# Fitting a minibinder to a Fido domain

How does a small helical protein grip a surface where hydrophobic side chains lie among charged and polar ones? It must cover the greasy parts while compensating the polar groups for the water they lose. Our target, a Fido domain-containing protein from Lactiplantibacillus fabifermentans, poses this problem to an 89-residue minibinder. All structures and outcomes here are computed rather than measured, so real binding may differ.

Target sequence: MTVYLDAVQLQAMNKQLLAGTGERSFVRNSAGLDSIENLPKQRFFGTEAYPSLPAKLGITYIKLINLHCFEDANKRTAALALAMLADLNGWVLTYSNEELADLTIKVAALNDAQLDYDALYLAIENHLQPR

Starting binder: MRRFRRYRAELRRYEAAFERYEEEAEEEPSDDMAFAVSIAAFRLGRLAERMREAADDDDDRREAREAFRLARRARRLAFRIDAEARRRR

Predicted structure:
């Protein structure tokens, strides 16, 4: 059974990231955050929209980067959420710290038309190893 | 037991990486470096949790506490690097 992160858990990650910085943790787009919580679970006509673990992780990660649900640290929250989701599901995300940071920055620089979602899901799949 | 040995080896790698981050931060801090260090701090916190859960004796528990301390130091380093990189822009 797949383990997901809900909106409260995502907020907690953002809050923990900012706790020592003097910056506040604030949700500026709560509807977006609720949408992200539900995206990896979406079904239509009885079929999952994101049937694989890499796709579930990838869509969550992409939307955390792009919907700007938080006032601050959206990219960092997305990177940590990706690593956490892998971990909660029994996998190690094998990107180095530098590789994950670089990937996140590159995804953030692309608009939706430029982003190849399936290529990203495959890249994530190739960087998941069992714990 | 065997799991703890693996975690301990991983902790040693993070200790080495942290020393490199500290040196690089003094020479050429950047937003990218701050980001990478914040990821390292998070992963190290997760490692520390696993070490605590797997700990069998007082020595193991001591090492788990060291991992938590390193995670906090890494978080503070990420914050410092970010602040310094902003100053130099």
């Amino acid at each position: 059974m797949t383990v997901y992160l809900d909106a409260v858990q995502l907020q907690a990650m953002n809050k923990q990231l900012l706790a020592g910085t003097g910056e506040r943790s604030f949700v500026r787009n709560s509807a977006g955050l609720d949408s992200i919580e539900n995206l990896p679970k979406q079904r239509f006509f009885g079929t999952e929209a994101y049937p694989s673990l890499p796709a579930k992780l990838g869509i969550t990660y992409i939307k955390l980067i792009n919907l700007h649900c938080f006032e601050d640290a959206n990219k960092r929250t997305a990177a940590l959420a990706l690593a956490m989701l892998a971990d909660l599901n029994g996998w190690v995300l094998t990107y180095s710290n530098e590789e994950l940071a670089d990937l996140t920055i590159k995804v953030a620089a692309l608009n939706d038309a430029q982003l190849d979602y399936d290529a990203l899901y495959l890249a994530i799949e190739n960087h998941l190893q069992p714990r | 037991m065997r799991r703890f040995r693996r975690y301990r080896a991983e902790l040693r790698r993070y200790e080495a990486a942290f020393e490199r981050y500290e040196e690089e931060a003094e020479e050429e801090p950047s937003d990218d470096m701050a980001f990478a260090v914040s990821i390292a701090a998070f992963r190290l916190g997760r490692l520390a949790e696993r070490m605590r859960e797997a700990a069998d004796d007082d020595d193991d528990r001591r090492e788990a506490r060291e991992a938590f301390r390193l995670a906090r130091r890494a978080r503070r380093l990420a914050f410092r690097i970010d602040a310094e990189a902003r100053r130099r822009r």

Each candidate is made from, and compared with, the parent sequence, meaning the best binder so far.

## R43L

Binder Arg43, on helix 2, hydrogen-bonds to target Asn97 and the backbone of Leu93 and Tyr95. How does leucine look here? Very poor: predicted binding deteriorates sharply. The binder adopts a different pose, with Leu43 against target Gln16, Leu17 and Leu80. Arginine's hydrogen bonds probably help set the orientation.

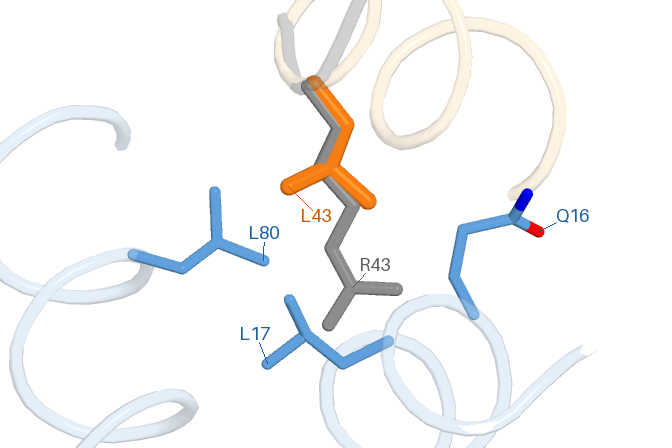
R43L near target Gln16, Leu17 and Leu80 (blue), with the old side chain gray, the new one orange and the old binder overlaid on the new pose. Each close-up shows one of several predicted models, with close polar atoms joined by dashes; the text goes by what most predictions agree on, which may be fewer bonds.

## F42Y

Binder Phe42, on helix 2, rests against target Met13, Leu80 and Met84. Is tyrosine likely to reinforce the interaction? No, it is likely to undermine it badly. Tyr42 keeps only Leu80, suggesting that this hydrophobic patch accommodates a hydroxyl poorly.

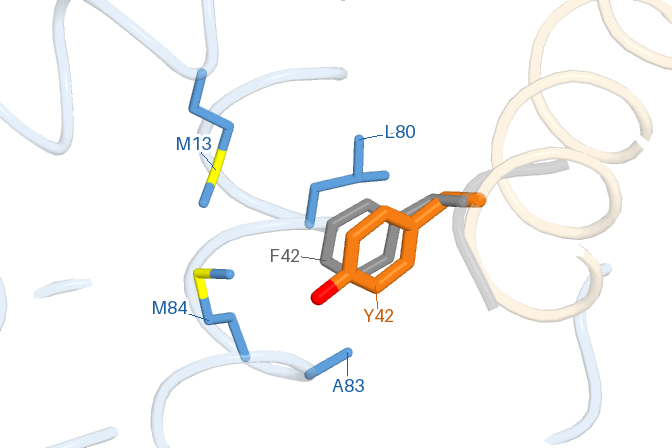
F42Y beside target Met13, Leu80, Ala83 and Met84.

## D32S and R43K

On binder helix 2, Asp32 sits near the like-charged target Asp102, while Arg43 bonds to target Leu93, Tyr95 and Asn97. Should we expect serine and lysine, respectively, to leave binding intact or change it? Expect a large change for the worse. Ser32 hydrogen-bonds to Asp102, but Lys43 retains only Asn97. The lost backbone bonds are a plausible cause, though neither substitution is tested alone.

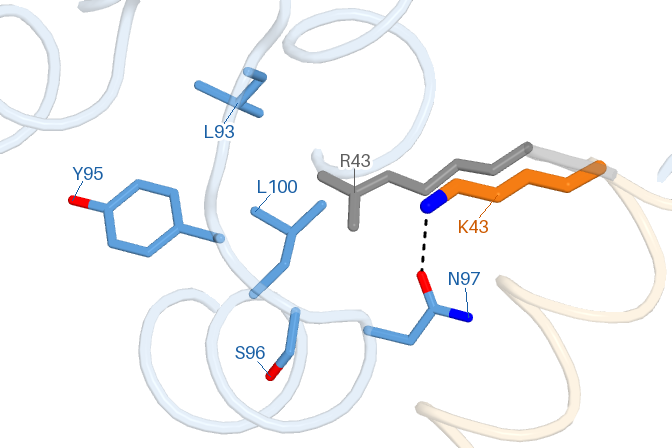
R43K beside target Leu93, Tyr95 and Asn97.

## I39V

Binder Ile39, on helix 2, nestles among target Ala79, Asn97, Leu100 and Ala101. Would valine compromise the binder's hold? Yes, probably severely. Removing a carbon may leave a gap, but the modelled pose is too uncertain to supply an explanation.

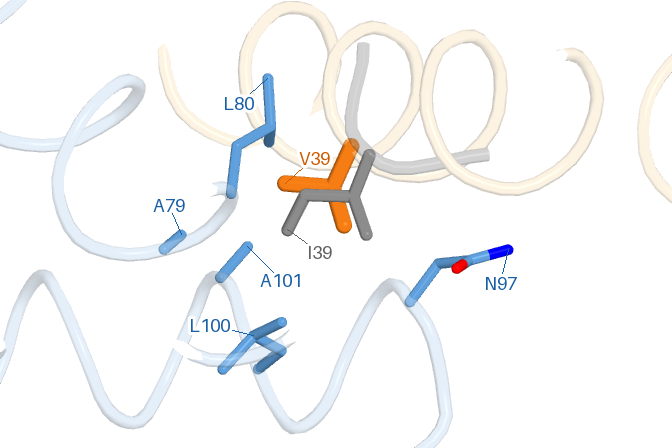
I39V with target Ala79, Asn97, Leu100 and Ala101.

## D82Q

Binder Asp82, on helix 3, forms a salt bridge with target Arg76. Does glutamine bring a gain in affinity? No, predicted affinity is about the same. Gln82 only grazes Arg76, so the bridge appears dispensable. The starting binder remains the parent sequence.

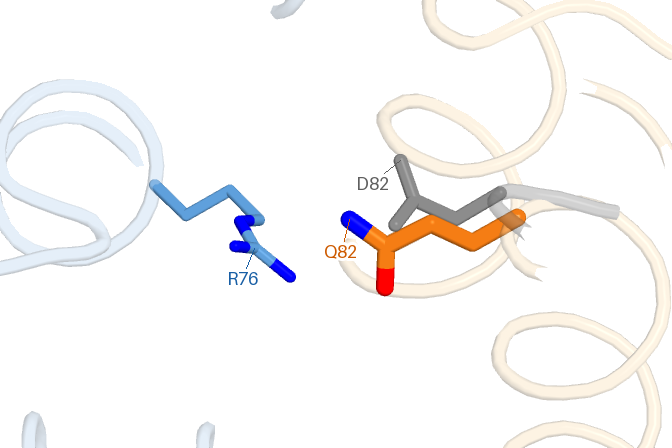
D82Q beside target Arg76.

## Y7H

Binder Tyr7, on helix 1, makes no lasting contact with the target. How would binding shift with histidine? It would probably strengthen, and Y7H enters the parent sequence. His7 has no consistent partner either, so the contacts do not explain the gain.

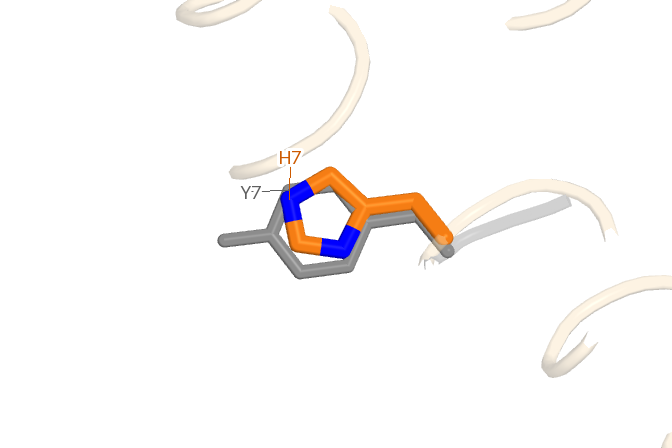
Y7H, with no target residue near enough to draw.

## Y14Q

Binder Tyr14, on helix 1, just brushes target Asn97. How does glutamine look? Promising: predicted binding improves, and Y14Q is carried forward. Gln14 finds no stable contact in this candidate, leaving the reason unclear.

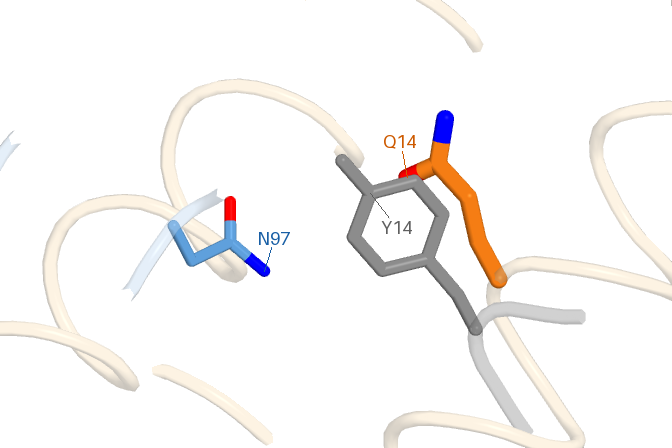
Y14Q near target Asn97.

## I39L

In the parent sequence, Ile39 now touches target Asn97, Leu100 and Ala101. Is its isomer leucine likely to reinforce the interaction? No, the model has it greatly undermined. Leu39 adds target Ala79 and Leu80, while binder Arg86 approaches the like-charged target Arg76. Isoleucine's particular shape may matter more than touching extra neighbours.

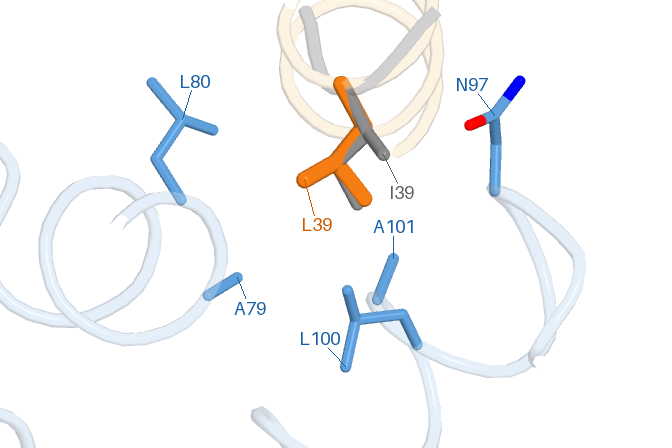
I39L among target Ala79, Leu80, Asn97, Leu100 and Ala101.

## F42V

Binder Phe42 now covers target Met13, Leu80, Ala83 and Met84. Should valine preserve binding or alter it? It is predicted to make binding much worse. Val42 reaches only Leu80. Taken with tyrosine, this suggests that the patch needs a side chain both large and nonpolar.

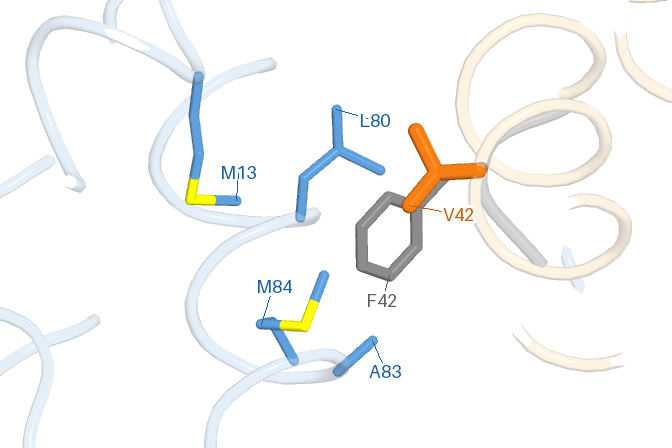
F42V beside target Met13, Leu80, Ala83 and Met84.

## A40L

Binder Ala40, on helix 2, lightly touches target Asn97. Would leucine compromise the hold? Unlikely; it probably stays about the same, and the parent sequence keeps alanine. Leu40 also merely skims Asn97, so its added bulk seems to contribute little.

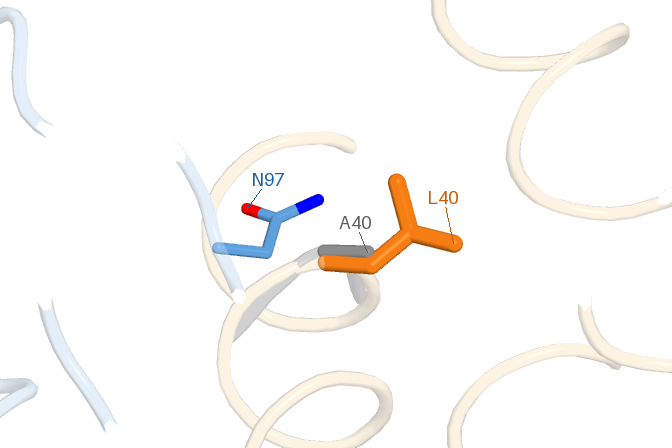
A40L near target Asn97.

## A40G

Is glycine at that same binder position, on the fringe of target Asn97, a gain-of-affinity substitution? No, it reduces predicted affinity. The faint contact persists, so the cause may lie within the binder, since glycine's flexibility tends to destabilize helices.

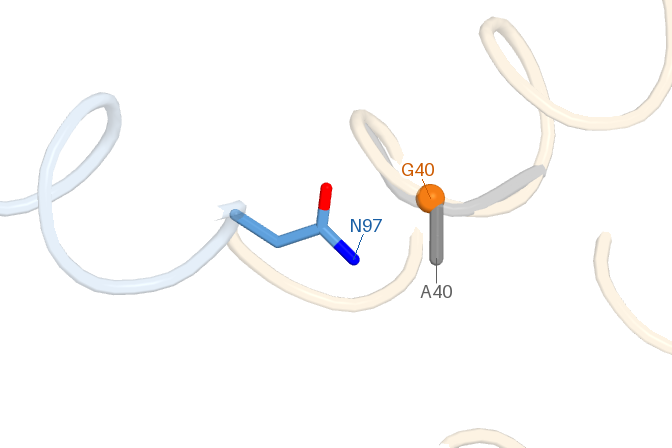
A40G near target Asn97.

## F35W

Binder Phe35, on helix 2, lies among target Lys75, Arg76, Ala79, Ala101, Thr104 and Ile105. How would binding shift with tryptophan? It would likely weaken greatly. Trp35 keeps all but Ala79, and binder Asp82 loses its bridge to target Arg76. The larger ring may be unable to seat as well.

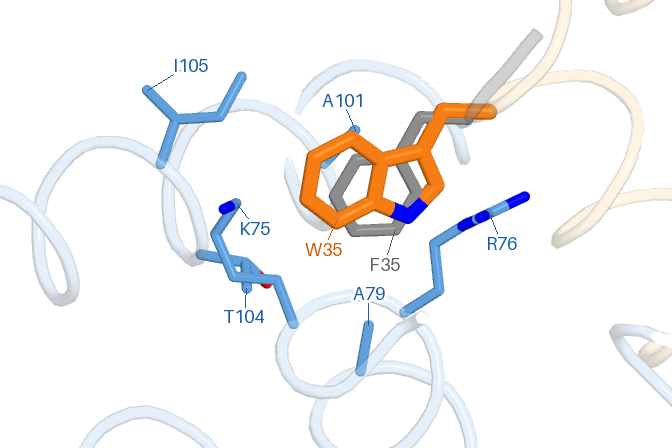
F35W among target Lys75, Arg76, Ala79, Ala101, Thr104 and Ile105.

## F35E

How does glutamate look in place of binder Phe35, whose pocket includes target Lys75 and Arg76? Very poor, with a steep fall in predicted binding. Glu35 contacts only target Arg76, Ala101 and Thr104, and forms no salt bridge. Despite the positive charges nearby, this pocket seems to reward nonpolar packing.

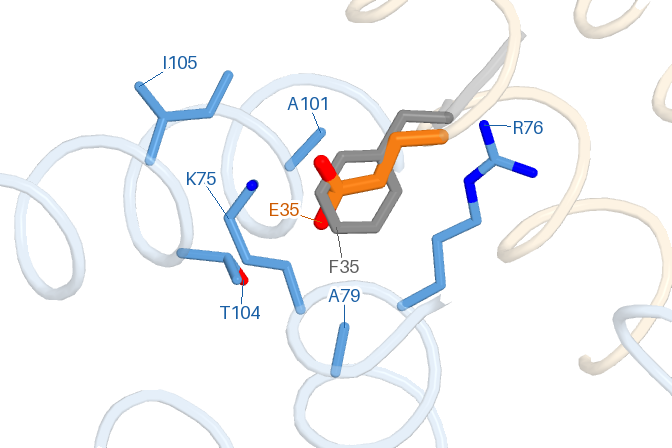
F35E among target Lys75, Arg76, Ala79, Ala101, Thr104 and Ile105.

## E10R and R50H

Binder Glu10, on helix 1, has no regular target partner. Binder Arg50, on helix 2, forms a salt bridge with target Asp87 but also lies against the positive Arg131. Are arginine at 10 and histidine at 50 likely to reinforce the interaction? Yes, the model expects so, and both join the parent sequence.

Arg10 rests on target Val92 and hydrogen-bonds to the Pro130 backbone. His50 hydrogen-bonds to Asp87 and touches both it and Arg131. Binder Arg6 and Gln14 also gain hydrogen bonds, to the target's Arg131 backbone and Asn97 respectively. New helix 1 contacts and reduced repulsion may both help, but neither substitution can be credited alone.

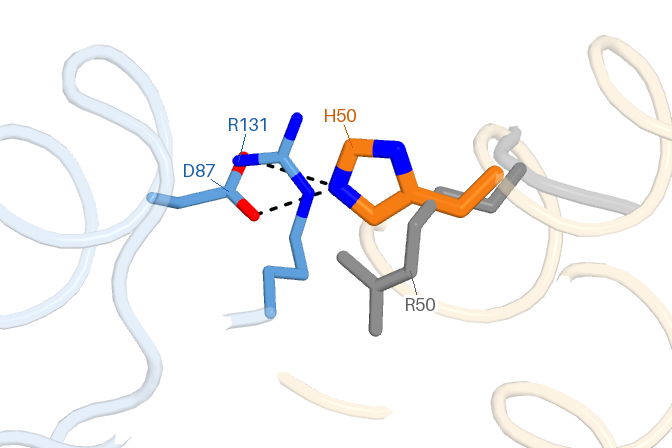
R50H beside target Asp87 and Arg131.

## S38Y and I39Y

On binder helix 2, Ser38 scarcely reaches target Leu17, Arg76 and Leu80, while Ile39 meets target Asn97, Leu100 and Ala101. Should we expect tyrosines at both positions to preserve binding or change it? Expect it to become far worse. Tyr38 settles on Leu17 and Leu80, but Tyr39 loses Ala101, and binder Phe35 loses target Lys75 and Thr104. Either ring, or both, may crowd the interface.

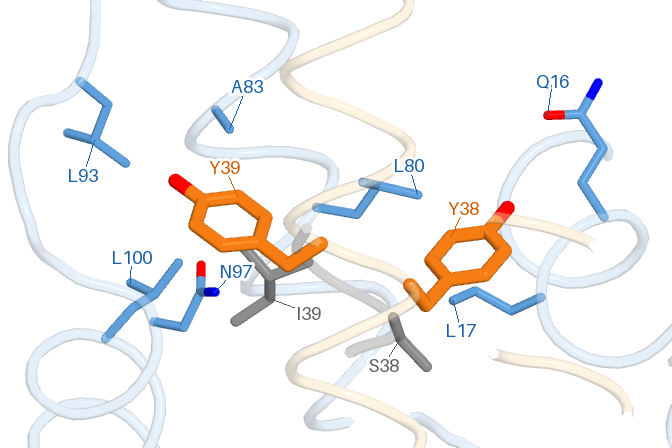
S38Y and I39Y near target Leu17, Leu80, Asn97 and Leu100.

## R46K

Binder Arg46, on helix 2, leans on target Met84 and forms a salt bridge with Asp87. Would lysine compromise the hold? Probably not; the predicted hold is about the same, and arginine stays. Lys46 preserves both interactions and also lies against Asp87, suggesting that either long, positive side chain serves.

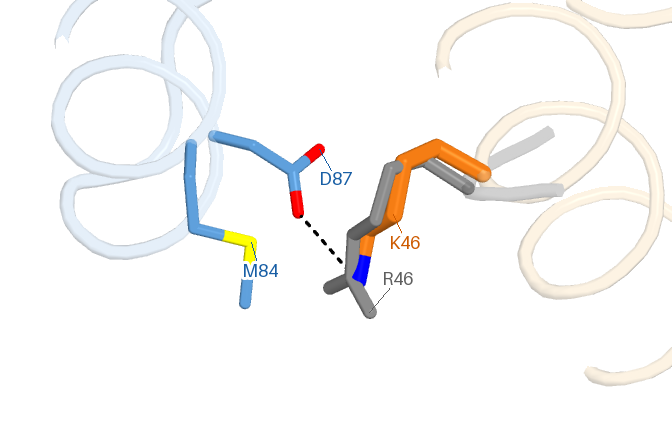
R46K beside target Met84 and Asp87.

## What this target wants

The best design carries Y7H, E10R, Y14Q and R50H. It is predicted to bind far better than the starting binder, and its interface is modelled with confidence.

Final binder: MRRFRRHRARLRRQEAAFERYEEEAEEEPSDDMAFAVSIAAFRLGRLAEHMREAADDDDDRREAREAFRLARRARRLAFRIDAEARRRR

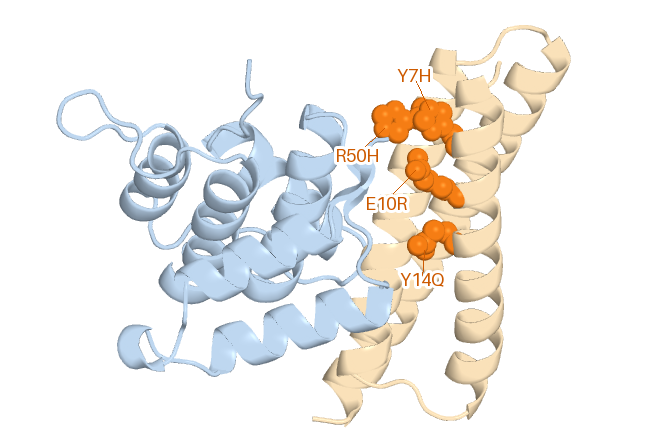
The final complex, with the target pale blue, the binder pale orange and the side chains that differ from the start as orange spheres.

The predictions favor keeping the core of binder helix 2. Phenylalanine suits position 35, between the target helices bearing Ala79 and Ala101, and position 42, over target Met13, Leu80 and Met84. Isoleucine suits 39, against target Leu100 and Ala101, and arginine at 43 reaches the target backbone at Leu93 and Tyr95. Even conservative replacements are best avoided here, since every candidate altering this core is predicted to bind far worse.

The surrounding binder positions allow more freedom: 46 accepts arginine or lysine, 82 accepts aspartate or glutamine, and 40 takes alanine or leucine, though glycine is disfavored. For gains, the predictions favor histidine at 7 and glutamine at 14 over tyrosine, along with the pair Arg10 and His50, which offer hydrogen bonds to the target's Pro130 backbone and Asp87.